Client: The target is prophage ps1 protein 07, and the binder is a nanobody directed at a patch of helices and loops.

Target sequence: MKLSELQTIDQNIIKFLAEHRGIDRAVKGKILAQALDIDFRTLQSRIEYLHKQGCAIGSIDNGYFIPTNEDERRAGIIKKQRTGIAINNAVNGYTLAELDWIDQLFKED

Starting nanobody: QLQLVESGGGLVQAGGSMRLSCAASRNITYYLMGWHRQAPGKQRELVAKIASEFTGYADSVKGRFTISRDNTKNTVYLQMNSLKVEDTAVYYCAAIDIYTDGEYWGQGTQVTVSS

Computed backbone of the complex, before any changes:
């Protein structure tokens, strides 16, 4: 995938972040959104899209950065990874529940 | 601590031009720099902003004002053309650290546009 194949908004995100490499250079997401003249929810949505396209934009302490090594790569996804595990656990619990789970809760003994 | 000092304000006739400067006490590469203004009895409003190669402007000044910066001089400029009486305000330079969101302001410079 080439930069020119992305929407202008995604190109601008990548161009900005390309000058801010390393976990110590994480750009605050709300400030990045201000700098690019987009709202923060839009920025978050494009970051998720970019993740799906294989763009490893790290996220830590409400900031975005370009990882420069495997330790930083791992650090940059930990929160999203934990959320995904929690969501999967919830889906599993829902899926495995007996359909009469609510009636069972009202049983005595 | 980042210090910001505005200069270049003064009196100008409507239709005229003026350039404001904002001198920073250290490198501004990693800041979202901006010009804000406050007219008497009005709320402070963003006029222009710049970070990296990206700029933004309030609708009221688009096409008339240009923000730029010179990182080697730690200075941000606001070129104001086709000035109107309603541009009369105190103009403030502001900087936001893009890594920490720390915010810094200058003391302001008066711009007065006479008819």
């Amino acid at each position: 995938m080439k930069l020119s194949e992305l929407q202008t908004i995604d190109q601008n995100i990548i161009k900005f972040l390309a000058e801010h490499r390393g976990i110590d250079r994480a750009v605050k997401g709300k400030i990045l959104a201000q700098a690019l003249d987009i709202d923060f929810r839009t920025l978050q949505s494009r970051i998720e899209y970019l993740h799906k396209q294989g763009c490893a934009i790290g996220s830590i302490d409400n900031g975005y950065f370009i990882p420069t090594n495997e330790d930083e790569r791992r650090a940059g996804i930990i929160k999203k990874q934990r959320t995904g595990i929690a969501i999967n656990n919830a889906v599993n619990g829902y899926t495995l529940a007996e359909l009469d789970w609510i009636d069972q809760l009202f049983k005595e003994d | 601590q980042l210090q910001l000092v505005e200069s270049g304000g003064g009196l100008v006739q409507a239709g005229g031009s003026m350039r404001l400067s904002c001198a920073a006490s250290r490198n501004i590469t990693y800041y979202l720099m901006g010009w804000h203004r406050q007219a008497p009895g009005k709320q402070r409003e963003l006029v222009a902003k710049i970070a990296s190669e990206f700029t933004g402007y309030a609708d009221s000044v688009k096409g008339r004002f240009t923000i730029s910066r010179d990182n080697t001089k730690n200075t941000v400029y606001l070129q104001m053309n086709s000035l109107k009486v309603e541009d009369t305000a105190v103009y403030y330079c502001a900087a936001i650290d893009i890594y920490t969101d720390g915010e810094y302001w200058g003391q302001g410079t008066q711009v007065t546009v006479s008819s």

What does the site look like?

Consultant: With each chain numbered sequentially, the target offers hydrophobic Phe16, Val27, Ile31, Ala35 and Leu36, along with polar or charged Glu19, His20, Arg25, Lys28 and Asp37. The nanobody reaches it with all three binding loops, CDR1 to CDR3. Every structure and every effect on binding here is computed rather than measured.

Client: The first step puts phenylalanine in place of the nanobody's Tyr99, in CDR3. Keep or toss, binding-wise?

Consultant: Toss; predicted binding is far worse. Tyr99 hydrogen-bonds to the target's His20 and lies against His20, Arg25, Ala26 and Val27. With phenylalanine, no reliable binding arrangement emerges. Only the hydroxyl is removed, which suggests that this polar group matters.

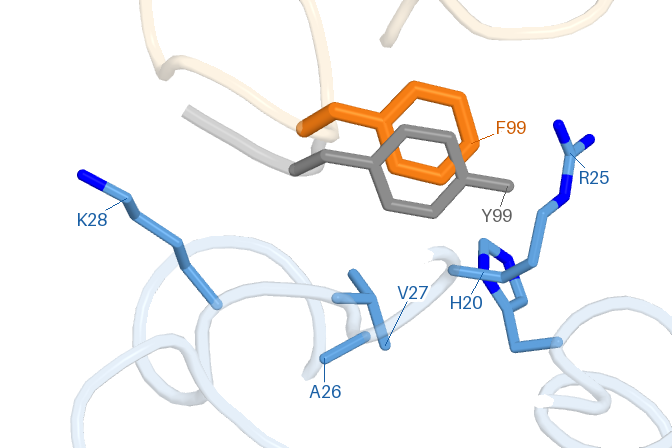
Phenylalanine (new, orange) in place of Tyr99 (old, gray), with target residues His20 and Arg25 to Lys28 in blue. The close-ups each come from a single predicted structure, whose polar contacts are dashed; only those that persist from model to model count as bonds in the text.

Client: Is phenylalanine in place of Gly56, with glutamate in place of Asp101, an upgrade over the starting design?

Consultant: Yes, it's a predicted upgrade, and this becomes the current lead. In CDR2, Gly56 has no consistent contact, whereas phenylalanine rests against the target's Asp37. In CDR3, glutamate keeps aspartate's contact with the target's Ile31 and also reaches Lys28, a suitable neighbor for an acid. Either swap or both could be responsible.

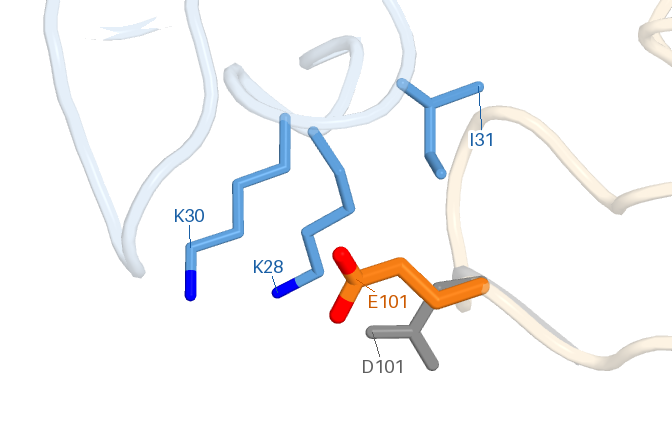
Glutamate in place of Asp101, near the target's Lys28, Lys30 and Ile31.

Client: Rate valine in place of Ile98, in CDR3, as positive, negative or null for affinity.

Consultant: Positive, by prediction, so it joins the current lead. Valine keeps the backbone hydrogen bond to the target's Lys28 and the contacts with Val27 and Ile31, but gives up Phe16. The smaller side chain may fit more easily, though the contacts don't explain the gain.

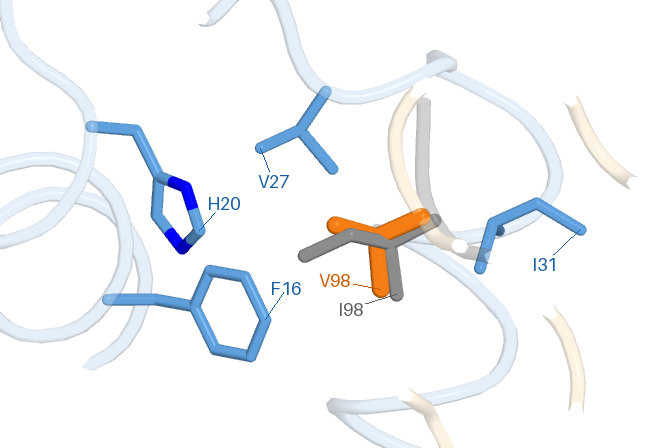
Valine in place of Ile98, near the target's Phe16, His20, Val27 and Ile31.

Client: What would you expect from glycine in place of Ala51 plus glutamine in place of Phe54, both in CDR2?

Consultant: Much weaker predicted binding. Ala51 touches the target's Phe16 and Ala35, while Phe54 meets Asn12, Phe16 and Leu36. The variant cannot be placed with confidence. Both swaps take nonpolar surface from a largely hydrophobic patch, a plausible cause, but their effects can't be separated.

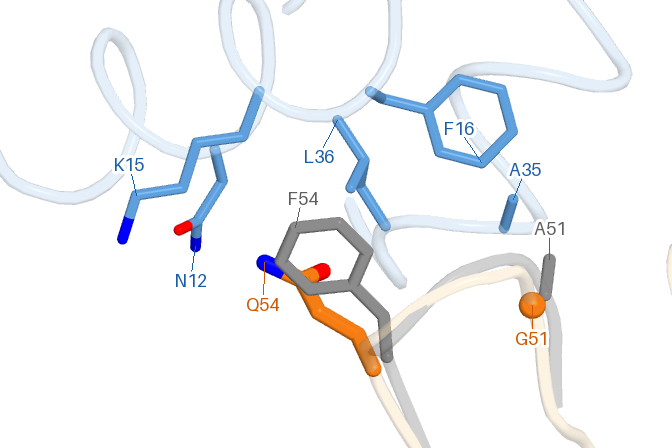
Glycine in place of Ala51 and glutamine in place of Phe54, overlaid on the earlier pose near the target's Asn12, Phe16, Ala35 and Leu36.

Client: Valine in place of Phe54 and valine in place of Tyr99: keep or toss?

Consultant: Toss; modelled binding worsens sharply. In the current lead, one ring covers the target's Phe16 and Leu36, and the other its His20 and Arg25 to Val27. Without them, the docking is uncertain. Valine is hydrophobic but probably too short at one or both sites.

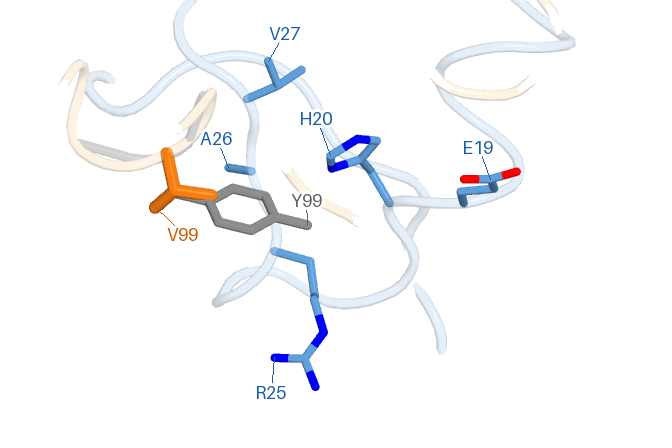
Valine in place of Tyr99, near the target's His20 and Arg25 to Val27.

Client: Is aspartate in place of Ser52, in CDR2, an upgrade over the current lead?

Consultant: No, it's a predicted sideways move, so serine stays. Both residues touch the target's Phe16, and the hydrogen bond shifts from its Glu19 to its His20. That looks like an even trade.

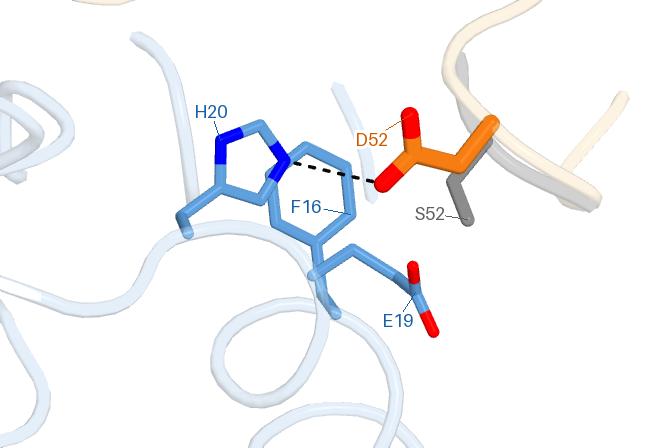
Aspartate in place of Ser52, near the target's Phe16, Glu19 and His20.

Client: How does aspartate in place of Tyr30, in CDR1, rate for affinity?

Consultant: Null, as computed, and it isn't adopted. Tyrosine's contact with the target's His20 gives way to a salt bridge with Arg25, which also gains a hydrogen bond from the nanobody's Tyr99. The new bonds may only offset the lost ring contact and the cost of taking charges out of water.

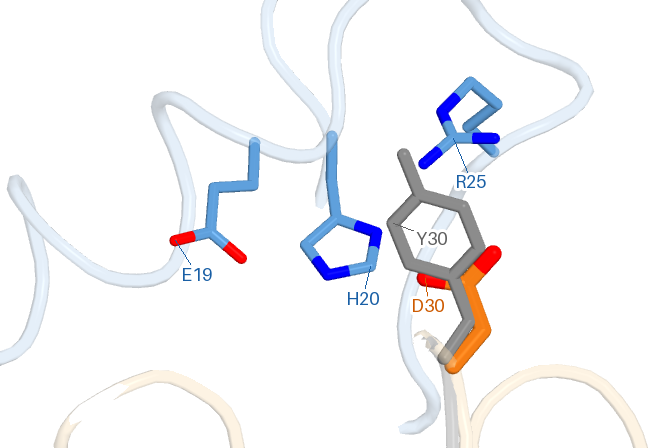
Aspartate in place of Tyr30, near the target's Glu19, His20 and Arg25.

Client: What should tyrosine in place of Phe56, with aspartate in place of Tyr99, do to binding?

Consultant: I'd expect them to weaken it greatly. Phe56 lies against the target's Leu36 and Asp37, and Tyr99 bonds to its His20, but the variant has no dependable placement. Losing the ring at 99 is the more drastic chemical change, although the swap at 56 may contribute.

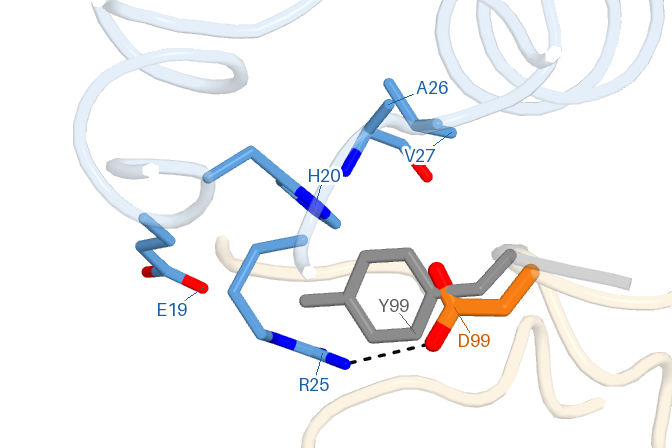
Aspartate in place of Tyr99, near the target's Glu19, His20 and Arg25 to Val27.

Client: Keep or toss arginine in place of Phe56, together with valine in place of Tyr99?

Consultant: Toss; computed binding is much worse. Arg56 hydrogen-bonds to the target's Leu36 backbone and forms a salt bridge with Asp37, but the nanobody's Lys49 loses its own bridge there. Val99 retains only the target's Arg25, which the nanobody's Tyr30 now touches too. One salt bridge seems merely to replace another while most of Tyr99's contacts disappear.

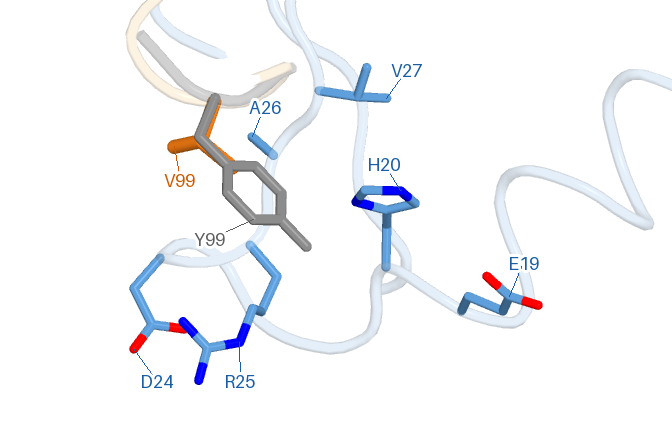
Valine in place of Tyr99, near the target's His20 and Asp24 to Val27.

Client: Is aspartate in place of Tyr30, with histidine in place of Tyr99, an upgrade?

Consultant: No, the prediction is a sideways move, and the current lead stands. Asp30 again pairs with the target's Arg25. His99 loses the target's His20 and Val27, but lies against Arg25 and hydrogen-bonds to the Ala26 backbone. Since Asp30 alone is neutral, histidine appears tolerated, at least alongside it. Position 99 may need a ring that can also hydrogen-bond.

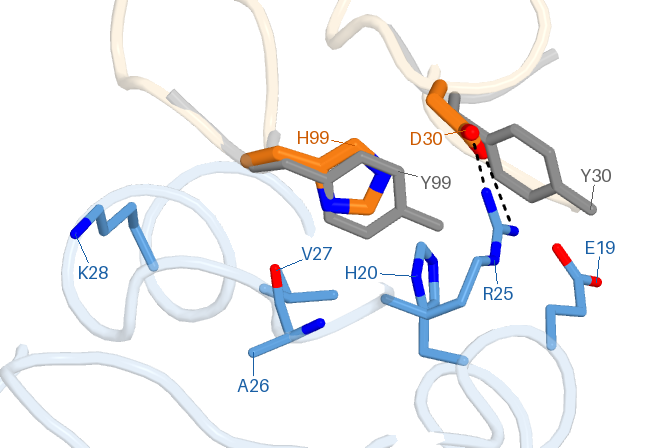
Aspartate in place of Tyr30 and histidine in place of Tyr99, near the target's His20, Arg25 and Ala26.

Client: Positive, negative or null for tryptophan in place of Phe54?

Consultant: Strongly negative for predicted affinity. Tryptophan still meets the target's Asn12, Phe16 and Leu36 and adds Lys15, but the nanobody's Ser52 loses touch with Phe16. The larger ring may disturb how CDR2 sits, though the contacts hardly explain so large a drop.

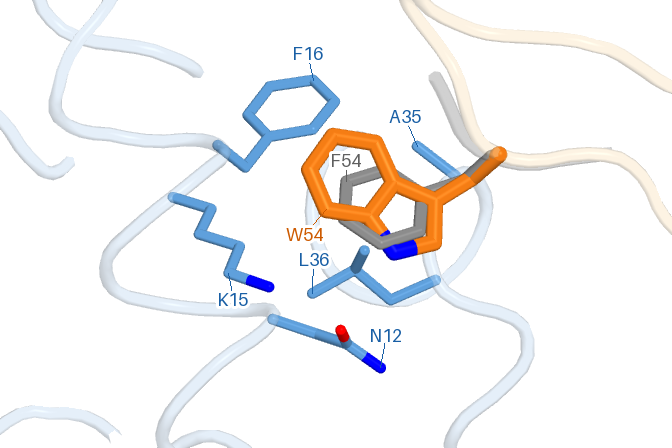
Tryptophan in place of Phe54, near the target's Asn12, Lys15, Phe16 and Leu36.

Client: What would glutamine in place of Ser52 do to binding, if anything?

Consultant: It's expected to strengthen it, and the swap enters the current lead. Serine touches the target's Phe16 and hydrogen-bonds to Glu19. Glutamine lies against both and hydrogen-bonds to His20 and the Phe16 backbone. Its longer reach, and an amide that both donates and accepts, probably offer what serine and aspartate cannot.

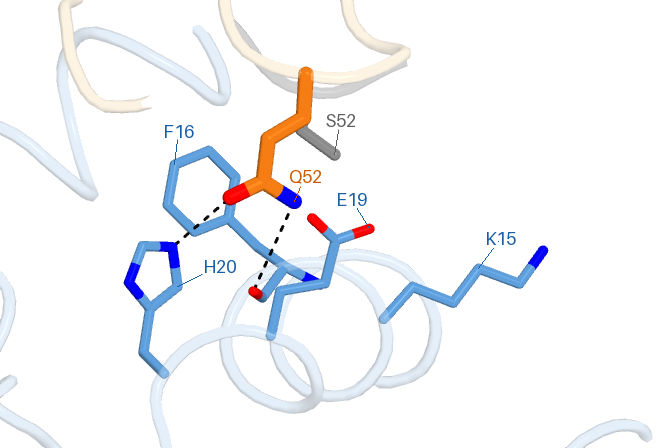
Glutamine in place of Ser52, near the target's Phe16, Glu19 and His20.

Client: Aspartate in place of Lys49, in CDR2: keep or toss?

Consultant: Toss; predicted binding falls steeply. Lys49 hydrogen-bonds to the target's Gln34 backbone and forms a salt bridge with Asp37. With aspartate, no convincing complex appears, plausibly because like charges replace an attractive pair.

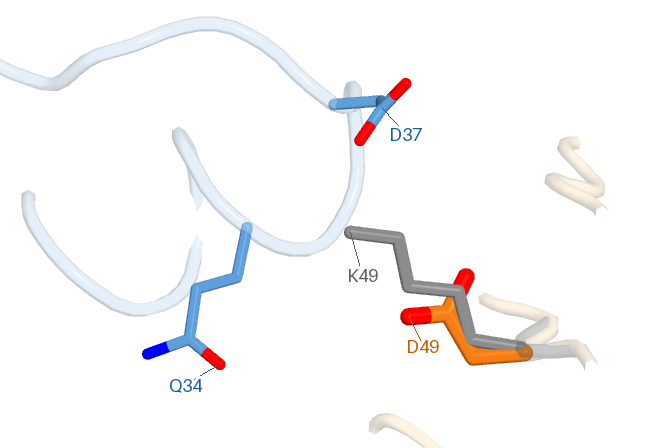
Aspartate in place of Lys49, overlaid on the earlier pose near the target's Gln34 and Asp37.

Client: Is serine in place of Lys49 an upgrade?

Consultant: No, it's a predicted downgrade. Serine holds neither Gln34 nor Asp37 on the target, and the nanobody's Phe56 loses contact with the target's Leu36. The penalty is milder than with aspartate, consistent with lost attraction but no added repulsion.

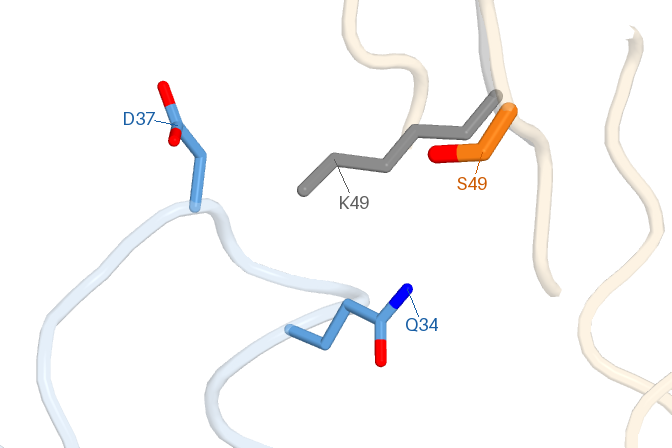
Serine in place of Lys49, near the target's Gln34 and Asp37.

Client: Rate tryptophan in place of Thr100 plus aspartate in place of Glu101, both in CDR3.

Consultant: Strongly negative, as modelled. Either residue at 100 only grazes the target's Lys28, and Asp101 just brushes Lys28 and Ile31, where glutamate sits snugly. The nanobody's Leu32 and Tyr99 also lose the target's Ile31 and Val27, respectively. The shorter acid, the bulky ring or both may loosen the fit.

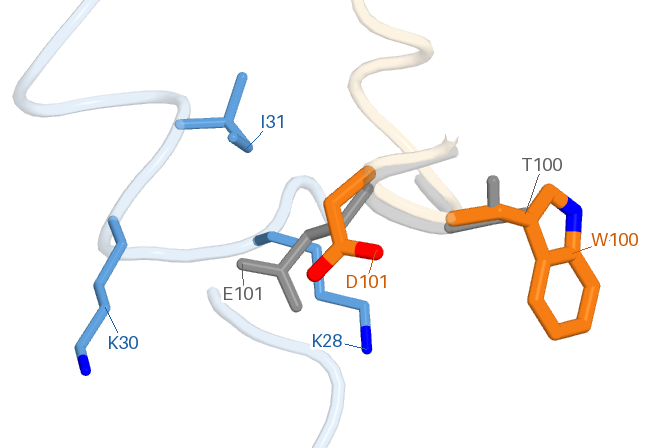
Tryptophan in place of Thr100 and aspartate in place of Glu101, near the target's Lys28, Lys30 and Ile31.

Client: What do you expect from serine in place of Gln52, with asparagine in place of Phe56?

Consultant: Weaker predicted binding. Serine bonds to the target's Glu19 again, giving up the hydrogen bonds to Phe16 and His20. Asn56 keeps the target's Asp37 but loses Leu36. The earlier single swap at 52 suggests serine costs something, while asparagine's share is unclear.

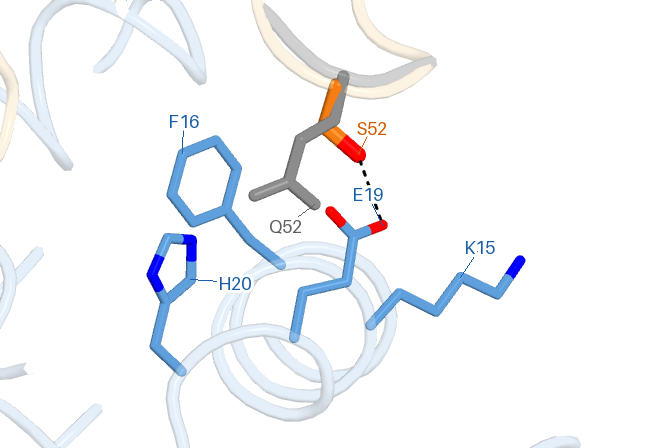
Serine in place of Gln52, near the target's Phe16, Glu19 and His20.

Client: Phenylalanine in place of Glu101: keep or toss?

Consultant: Toss; binding is computed to be far worse. Glutamate lies along the target's Lys28 and Ile31, whereas this variant finds no well-defined position. A rigid, uncharged ring probably suits the lysine's surroundings less than a flexible acid does.

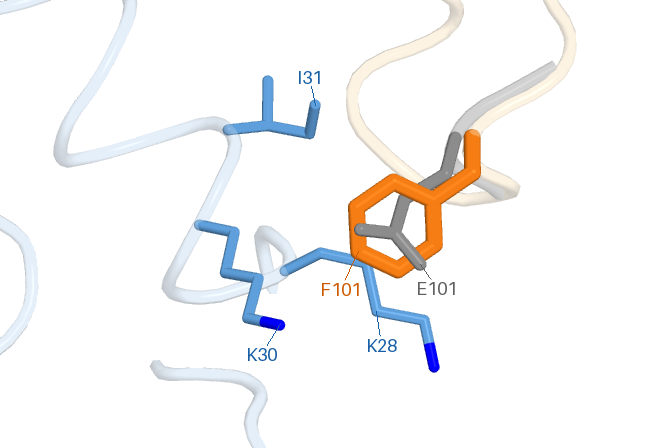
Phenylalanine in place of Glu101, near the target's Lys28, Lys30 and Ile31.

Client: Is the step with isoleucine in place of Tyr30 and tyrosine in place of Phe54 an upgrade?

Consultant: No, it's a modelled downgrade. Ile30 loses the target's His20 and finds no lasting partner. Tyr54 keeps phenylalanine's contacts, but the nanobody's Gln52 loses its bond to the target's Phe16 backbone. Either swap could account for the decline.

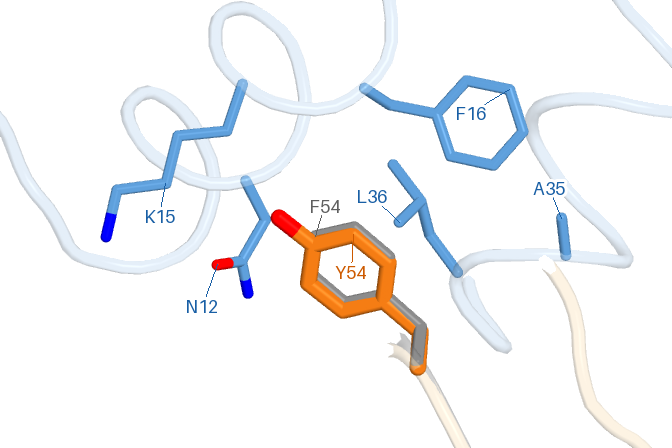
Tyrosine in place of Phe54, near the target's Asn12, Phe16 and Leu36.

Client: Which design comes out best overall?

Consultant: The one with glutamine in place of Ser52, phenylalanine in place of Gly56, valine in place of Ile98 and glutamate in place of Asp101. It is predicted to bind far better than the start, with a confidently modelled interface.

Its sequence: QLQLVESGGGLVQAGGSMRLSCAASRNITYYLMGWHRQAPGKQRELVAKIAQEFTFYADSVKGRFTISRDNTKNTVYLQMNSLKVEDTAVYYCAAIDVYTEGEYWGQGTQVTVSS

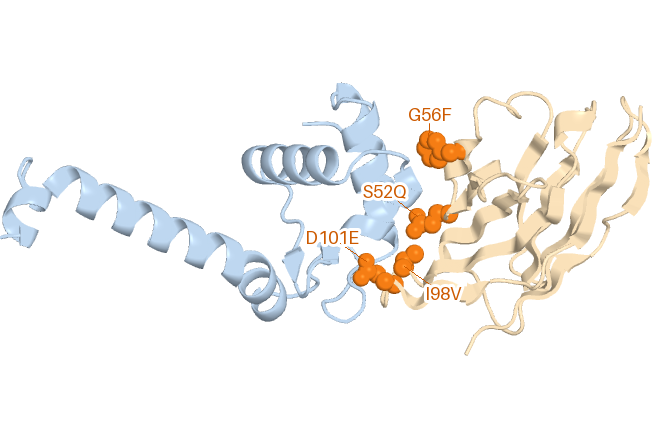
The whole final complex, with the target pale blue, the nanobody pale orange and the side chains that differ from the start as orange spheres.

Client: So what does this target want from a binder?

Consultant: The predictions favor a closely fitted hydrophobic center with polar bonds around it. The nanobody's Ala51 and Phe54 cover the target's Phe16, while the nanobody's Leu32, Ile96 and a compact Val98 gather on the target's Ile31.

Around these, they favor lysine at 49 for the target's Asp37, glutamine at 52 for its His20 and Phe16 backbone, and a hydrogen-bonding ring at 99 for the loop around its Arg25. Phenylalanine at 56 and glutamate at 101 help as a pair, and position 30 accepts tyrosine or aspartate.

They disfavor aspartate or serine at 49, tryptophan at 54, and phenylalanine at 99 or 101. Other replacements for Phe54, and valine or aspartate at 99, also look risky, though they appear only in paired swaps. An added contact or salt bridge is not enough to improve predicted binding, so check what the neighboring residues lose.